Interviewer: A protein surface that mixes greasy side chains with charged ones poses a chemical problem: how does a binder cover the first kind without stranding the second away from water? Here the target is a bacterial DUF5659 domain-containing protein, and the binder is a nanobody.

The target sequence is: MKKENFKEITDKDLMVFLVAKGLKIVKIKKDPERNRSLVYFNDTAELENAVLAYTNKEEINYGDYIAAEKRVKTLLSMQKMN

The starting nanobody is: QWQLVESGGGLVQAGGSLRLSCTASGFTVGDYVLGWYRQTAGNEREWVAWILDDDEKKYADSVKGRFTISRDNAKNTVYLQMNSLKPEDTAVYYCAALERNDYDDDDRHYWGQGTPVTVSS

Folding the sequences together gives this model.
Amino acid sequence: MKKENFKEITDKDLMVFLVAKGLKIVKIKKDPERNRSLVYFNDTAELENAVLAYTNKEEINYGDYIAAEKRVKTLLSMQKMN
Amino acid sequence: QWQLVESGGGLVQAGGSLRLSCTASGFTVGDYVLGWYRQTAGNEREWVAWILDDDEKKYADSVKGRFTISRDNAKNTVYLQMNSLKPEDTAVYYCAALERNDYDDDDRHYWGQGTPVTVSS
């Protein structure tokens, strides 16, 4: 039995940081209890390391962060279309 | 004026394949995010696939491995290749585009008129 190894991320600043570090959003779902989107990443060692970098306030390229912010906003907007 | 026109829908047997087309006018498909959605009677539209402006592609779980979204910038057209079709894929399929306004966060959503797909057992 294949187990899906996804990590749900709800902190938008963390989402943007993860995308800026090159990680991919792999799934987006509507929250059945709230009017918001749930965002998922592959639950990997790479993800764990990036979360630690975020928590430890490691430096990040400003341009990478800005591009990631636009990407996250776009995906959330597309999820709300219906 | 932005317009989207879908084509390629029809009746197909389960296990079969169909390619939908979405031709855009008024903008260049390569510069924007486009997607496919589908709707059955009495239900909300559900997203099927997105193609981002850098060709990154996203799929709903229900269609992964069976459907492929792609873009032909020379024809200003986005495609949905649907393989291994099932009766539950029966729906009206809509092409959609997102125009983001970065200055005031006022997005515009554009929809085609839809192309019906019926998958019979």
């Amino acid at each position: 039995m294949k187990k899906e190894n996804f990590k749900e991320i709800t902190d938008k600043d963390l989402m943007v940081f993860l995308v800026a570090k090159g990680l991919k959003i792999v799934k987006i779902k509507k929250d059945p209890e709230r009017n918001r989107s749930l965002v998922y990443f592959n639950d990997t060692a790479e993800l764990e390391n990036a979360v630690l970098a975020y928590t430890n306030k490691e430096e990040i390229n400003y341009g990478d962060y800005i591009a990631a912010e636009k990407r996250v906003k776009t995906l959330l907007s597309m999820q709300k279309m219906n | 004026q932005w317009q989207l026109v879908e084509s390629g829908g029809g009746l197909v047997q389960a296990g079969g394949s169909l390619r939908l087309s979405c031709t855009a006018s008024g903008f260049t498909v390569g510069d924007y995010v486009l997607g496919w959605y589908r709707q059955t009677a009495g239900n909300e539209r559900e997203w099927v696939a997105w193609i981002l402006d850098d060709d990154e592609k996203k799929y709903a779980d229900s269609v992964k491995g069976r459907f492929t979204i792609s873009r032909d910038n020379a024809k200003n057209t986005v495609y949905l290749q649907m393989n291994s079709l099932k009766p539950e894929d029966t729906a009206v399929y809509y092409c959609a585009a997102l125009e983001r306004n970065d200055y005031d966060d006022d997005d515009r959503h554009y929809w085609g008129q839809g192309t019906p797909v019926t998958v019979s057992s």

Designer: All structures and outcomes here are computed, not measured. The starting nanobody has no reliably predicted position on the target. Every swap is in the binder, numbered straight along its chain rather than by an antibody scheme.

Interviewer: Is binding weaker or stronger with Val29→Ile, in CDR1?

Designer: Val29 has no dependable contacts, and the prediction is weaker. The mutant cannot be placed confidently either, so contacts offer no explanation.

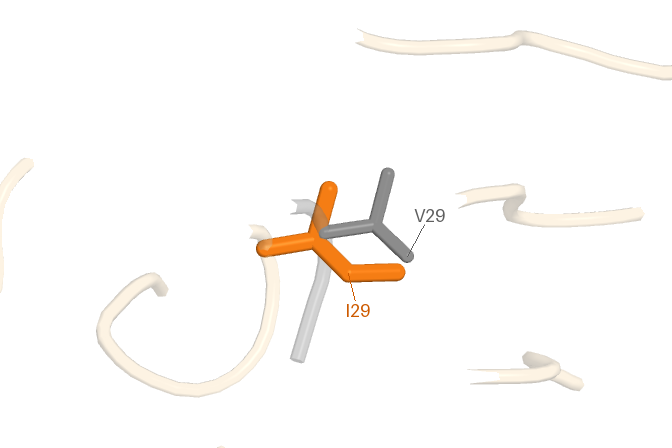
Val29→Ile, with no target residue near enough to draw; close-ups show old side chains gray, new ones orange and target residues blue. Throughout, dashed lines are the polar contacts of just the one model drawn; the text follows the consensus of the predictions, so the two can differ.

Interviewer: Does Val33→Ile, also in CDR1, enhance binding?

Designer: Val33's partners are unknown. Predicted binding is diminished, and the pose stays uncertain. Extra bulk may be unwelcome here.

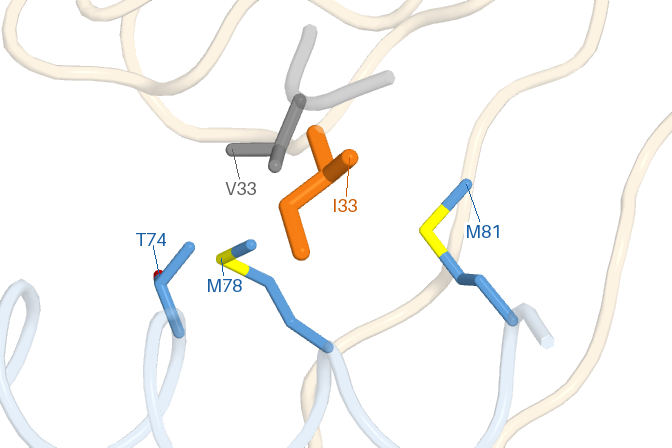
Val33→Ile beside target Thr74, Met78 and Met81.

Interviewer: Is Leu52→Glu, in CDR2, favourable or unfavourable?

Designer: Leu52 has no assignable contacts, and the swap is modelled as unfavourable. No clear pose emerges, so a dislike of charge here is only a guess.

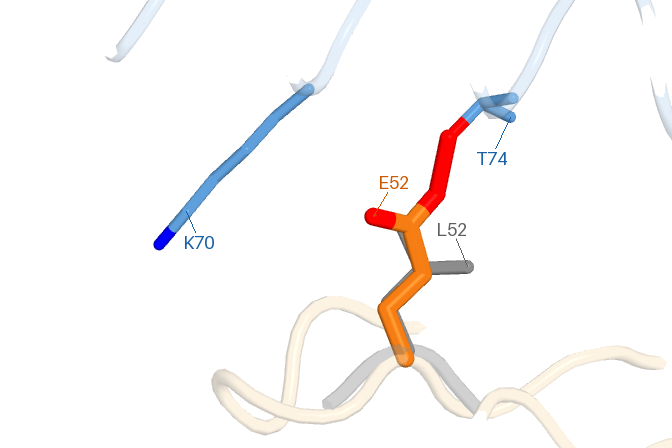
Leu52→Glu near target Lys70 and Thr74, with the old binder laid onto the new pose.

Interviewer: Weaker or stronger with Trp50→Leu, in CDR2?

Designer: What Trp50 touches is unclear. Binding is predicted to be weaker, with no trustworthy geometry to say why. The starting design remains the current lead.

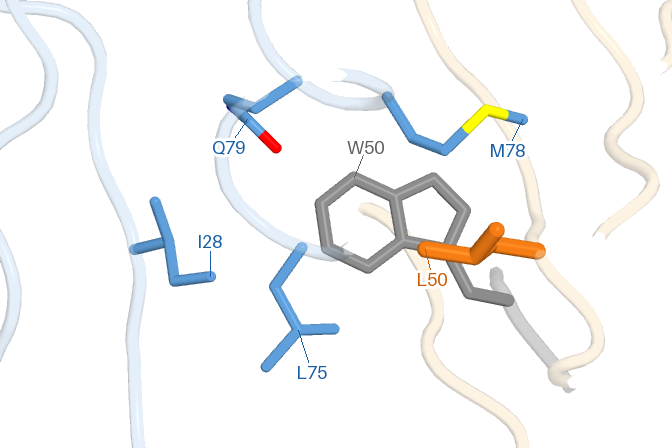
Trp50→Leu with target Ile28, Leu75, Met78 and Gln79.

Interviewer: Is binding enhanced by Val33→Ala?

Designer: Compared with the valine, whose contacts are unresolved, yes, predicted binding is enhanced. The nanobody now takes a definite pose, with Ala33 against target Met78. A smaller side chain probably lets the target helix come closer. This becomes the current lead.

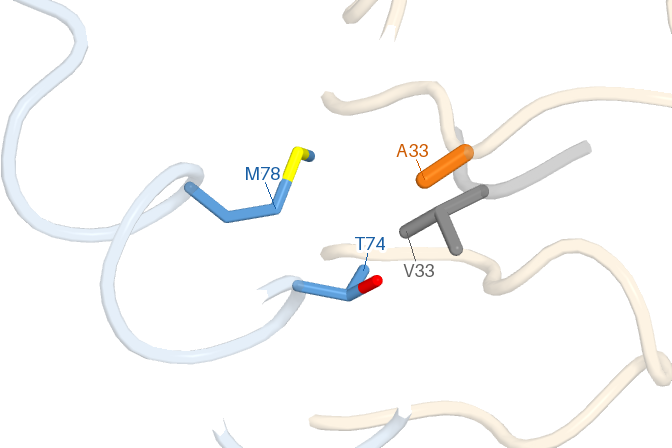
Val33→Ala beside target Thr74 and Met78.

Interviewer: Is Arg100→Lys, in CDR3, favourable or unfavourable?

Designer: Arg100 only grazes target Thr74. The prediction is unfavourable, and the pose becomes uncertain. Both residues are positive, and so slight a contact doesn't explain the loss.

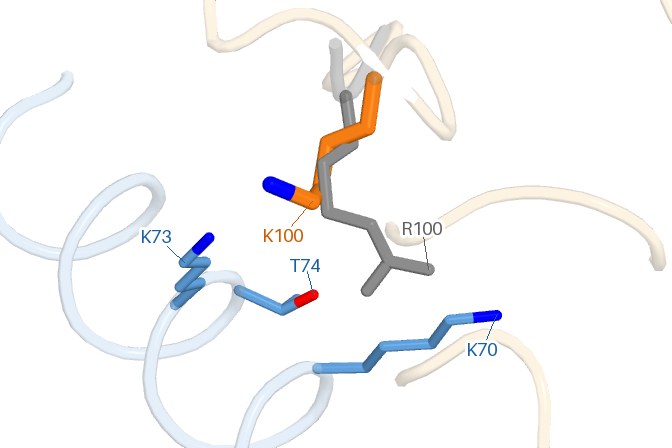
Arg100→Lys near target Lys70, Lys73 and Thr74.

Interviewer: Weaker or stronger with Gly35→Met, in CDR1?

Designer: Gly35 just brushes target Met78. Expected binding is weaker, and the mutant has no settled placement. A long side chain may crowd the space that the target's methionine needs.

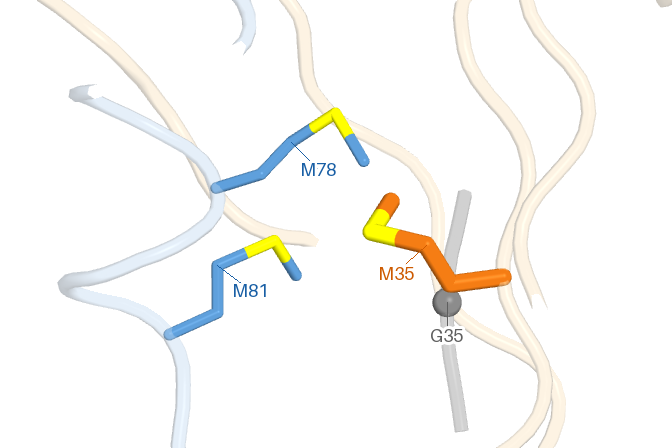
Gly35→Met with target Met78 and Met81.

Interviewer: Does Leu52→Asn enhance binding?

Designer: In the current lead, Leu52 rests against target Arg71 and Leu75. Predicted binding is greatly diminished, and the pose is no longer reliable. Glutamate also fares badly here, suggesting that the target's leucine and the hydrocarbon stem of its arginine prefer a nonpolar neighbour.

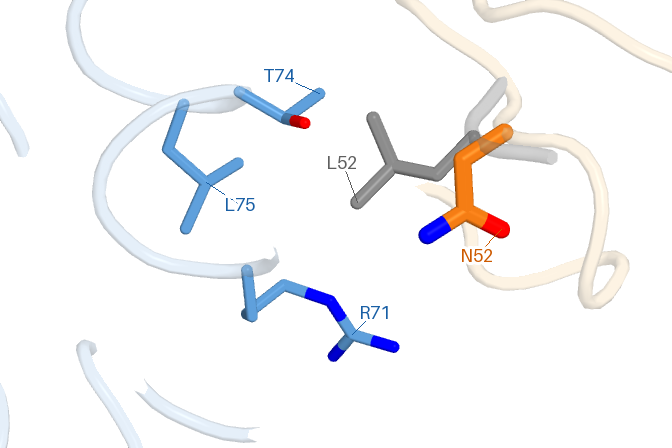
Leu52→Asn near target Arg71, Thr74 and Leu75, with the mutant laid onto the earlier design's pose.

Interviewer: Favourable or unfavourable: Arg100→Met?

Designer: The arginine, again, hardly meets target Thr74, and the swap looks neutral in the model. Met100 lies against target Lys73 and Thr74, while binder Glu44 gains a salt bridge to target Lys30. Added contacts need not mean a better design, and Arg100 stays.

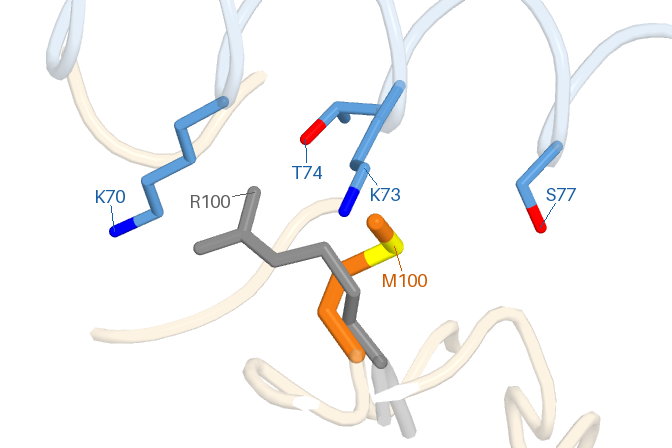
Arg100→Met with target Lys70, Lys73, Thr74 and Ser77.

Interviewer: Weaker or stronger with Tyr110→His, in CDR3?

Designer: Tyr110 makes only glancing contact with target Met81. The prediction is neither. Histidine's contact is equally faint, so this position probably contributes little, and the tyrosine stays.

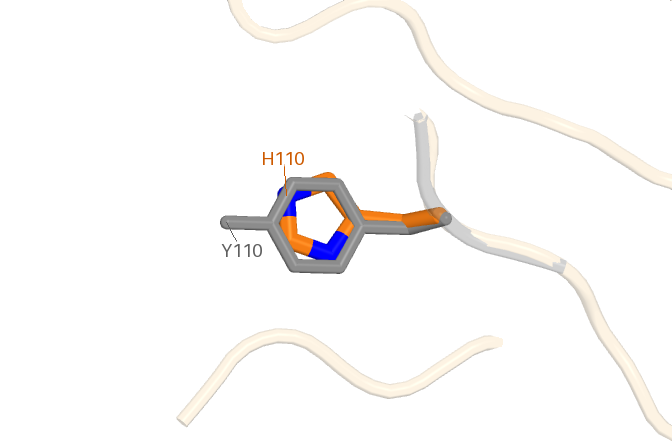
Tyr110→His, with no target residue near enough to draw.

Interviewer: Is binding enhanced by Lys58→Tyr, in CDR2?

Designer: Lys58 hydrogen-bonds to the backbone of target Ile25 and leans on target Leu75. Predicted binding is greatly enhanced. Tyr58 keeps the Leu75 contact without that hydrogen bond. Elsewhere, binder Glu44 pairs with target Lys30, and binder Leu52 loses contact with target Arg71. A neutral aromatic ring plausibly covers the leucine better than a flexible, positive chain does on this lysine-rich face. The current lead now carries Ala33 and Tyr58.

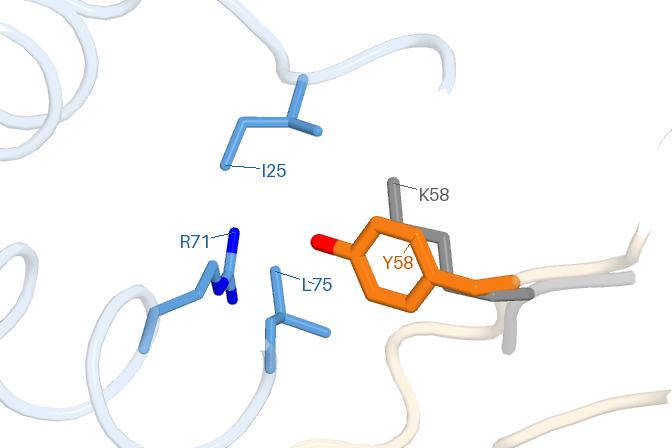
Lys58→Tyr beside target Ile25, Arg71 and Leu75.

Interviewer: Is Asn101→Thr, in CDR3, favourable or unfavourable?

Designer: Asn101 has no lasting contact with the target, and the computed effect is neutral. Threonine finds no steady partner either, which is probably why. The swap is not kept.

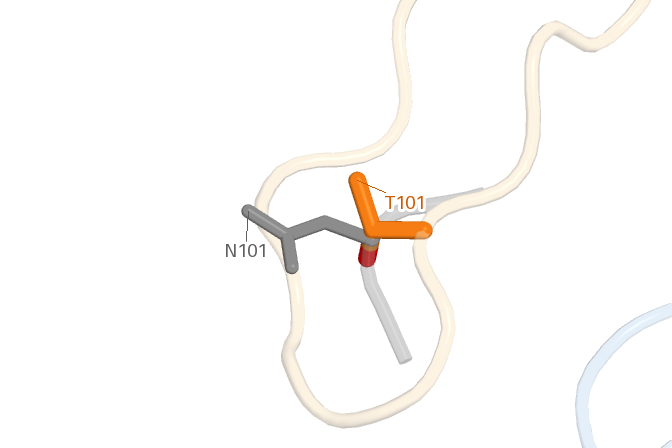
Asn101→Thr, with no target residue near enough to draw.

Interviewer: Weaker or stronger with Ala33→Tyr?

Designer: Ala33 sits against target Met78. The prediction is far weaker. Tyr33 reaches target Thr74 as well as Met78, and binder Tyr58 meets target Ile25. However, binder Trp50 leaves target Ile28, and the salt bridges from binder Glu44 to target Lys30 and binder Asp53 to target Lys70 disappear. The ring likely wedges the surfaces out of alignment, which fits alanine beating valine and valine beating isoleucine.

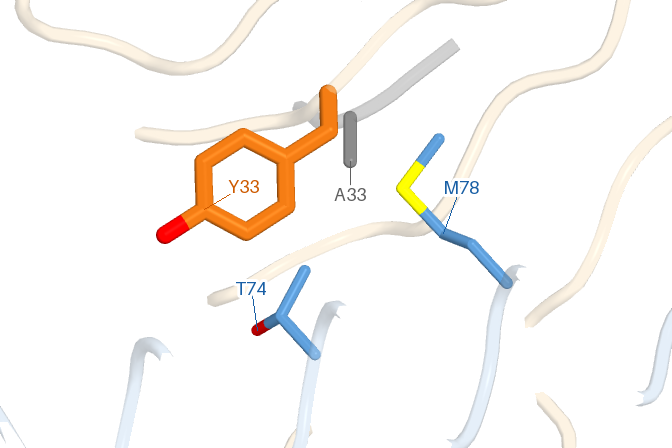
Ala33→Tyr with target Thr74 and Met78.

Interviewer: Does Tyr58→Ile enhance binding?

Designer: Tyr58 lies on target Leu75. Modelled binding is diminished, although Ile58 touches the same residue. Greasiness alone seems insufficient, and the ring's breadth or reach may matter.

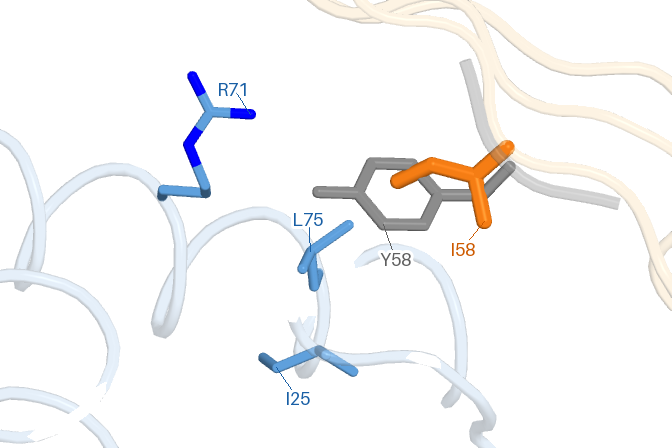
Tyr58→Ile near target Ile25, Arg71 and Leu75.

Interviewer: Favourable or unfavourable: Trp50→Ile?

Designer: Trp50 spans target Ile28, Leu75, Met78 and Gln79. The prediction is favourable, making this the current lead. Ile50 keeps all those partners except Ile28. Binder Trp47 now meets target Ile28 and Gln79, and binder Leu52 regains target Arg71. The salt bridges to target Lys30 and Lys70 go, as does binder Leu98's contact with target Ser77.

A compact side chain may let its neighbours settle closer. Size cannot be the whole story, given leucine's poorer result. Isoleucine's branching could matter, or the presence of Ala33 and Tyr58, which the leucine mutant lacks.

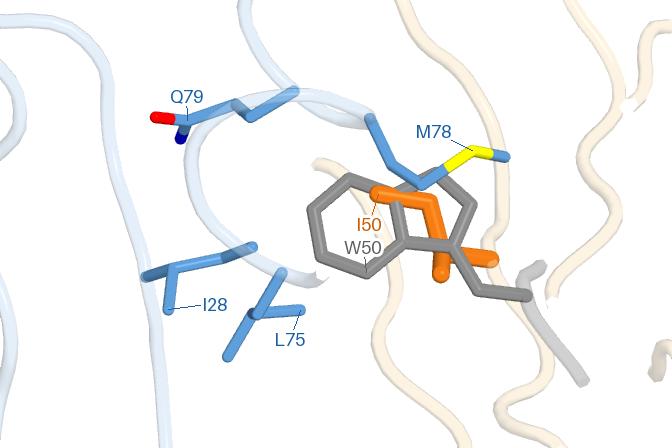
Trp50→Ile with target Ile28, Leu75, Met78 and Gln79.

Interviewer: Weaker or stronger with Glu56→Arg, in CDR2?

Designer: Glu56 forms a salt bridge with target Lys24 and touches target Arg71. The prediction is neither. Arg56 lies against Lys24, bringing like charges together, and hydrogen-bonds to the backbone of target Ile25. Binder Leu52 loses target Arg71, and binder Asp107 loses its hydrogen bond to target Ser77. Gains and losses may cancel, and Glu56 stays.

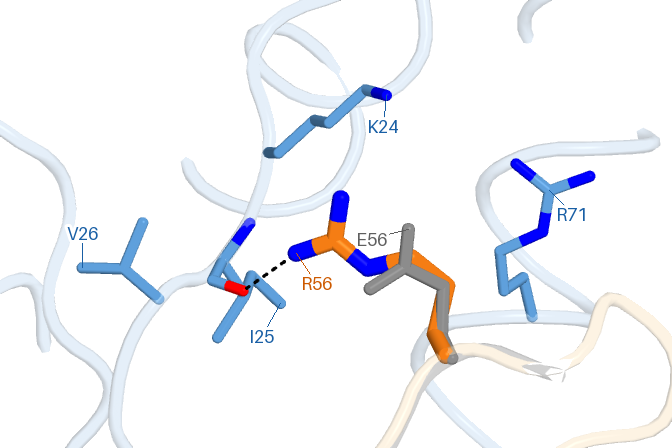
Glu56→Arg beside target Lys24, Ile25, Val26 and Arg71.

Interviewer: Which design is best overall?

Designer: The one combining Val33→Ala, Lys58→Tyr and Trp50→Ile. It is predicted to bind far better than the start, though confidence in its interface is only moderate.

Its sequence is: QWQLVESGGGLVQAGGSLRLSCTASGFTVGDYALGWYRQTAGNEREWVAIILDDDEKYYADSVKGRFTISRDNAKNTVYLQMNSLKPEDTAVYYCAALERNDYDDDDRHYWGQGTPVTVSS

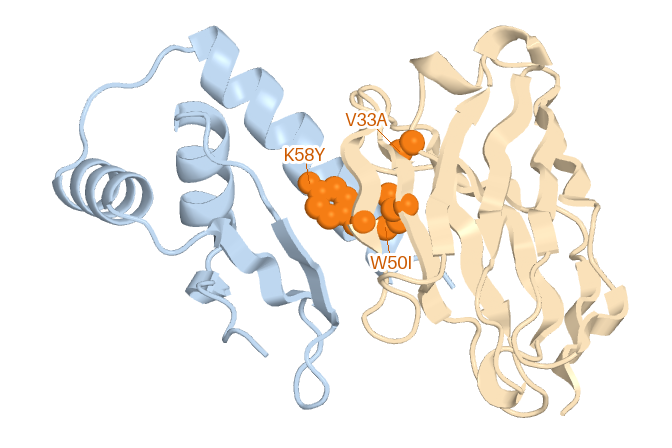
The whole final complex, with the target pale blue, the binder pale orange and side chains that differ from the start as orange spheres.

Interviewer: What does this target want from a binder?

Designer: The predictions favour a close, largely nonpolar fit over the target helix bearing Leu75 and Met78. On the binder, that means a small alanine at 33, glycine left at 35, isoleucine at 50 in this setting, a nonpolar leucine at 52 and an aromatic tyrosine at 58. In the final model, that tyrosine touches target Ile25, Ile28 and Leu75 and hydrogen-bonds to the Ile25 backbone. Binder Trp47 extends the cover to target Ile28 and Gln79, while binder Tyr37, Leu98, His109 and Trp111 surround target Met81, though no swap tests these positions.

Around that core, binder Asp54, Glu56, Asp61 and Asp102 pair with target Arg71, Lys24, Lys29 and Lys70, respectively. Acidic residues suit this positive rim, but not every salt bridge is needed, since reversing the charge at 56 looks neutral. The predictions argue against bulk at binder positions 33 and 35, polar residues at 52, and lysine at 58 or 100.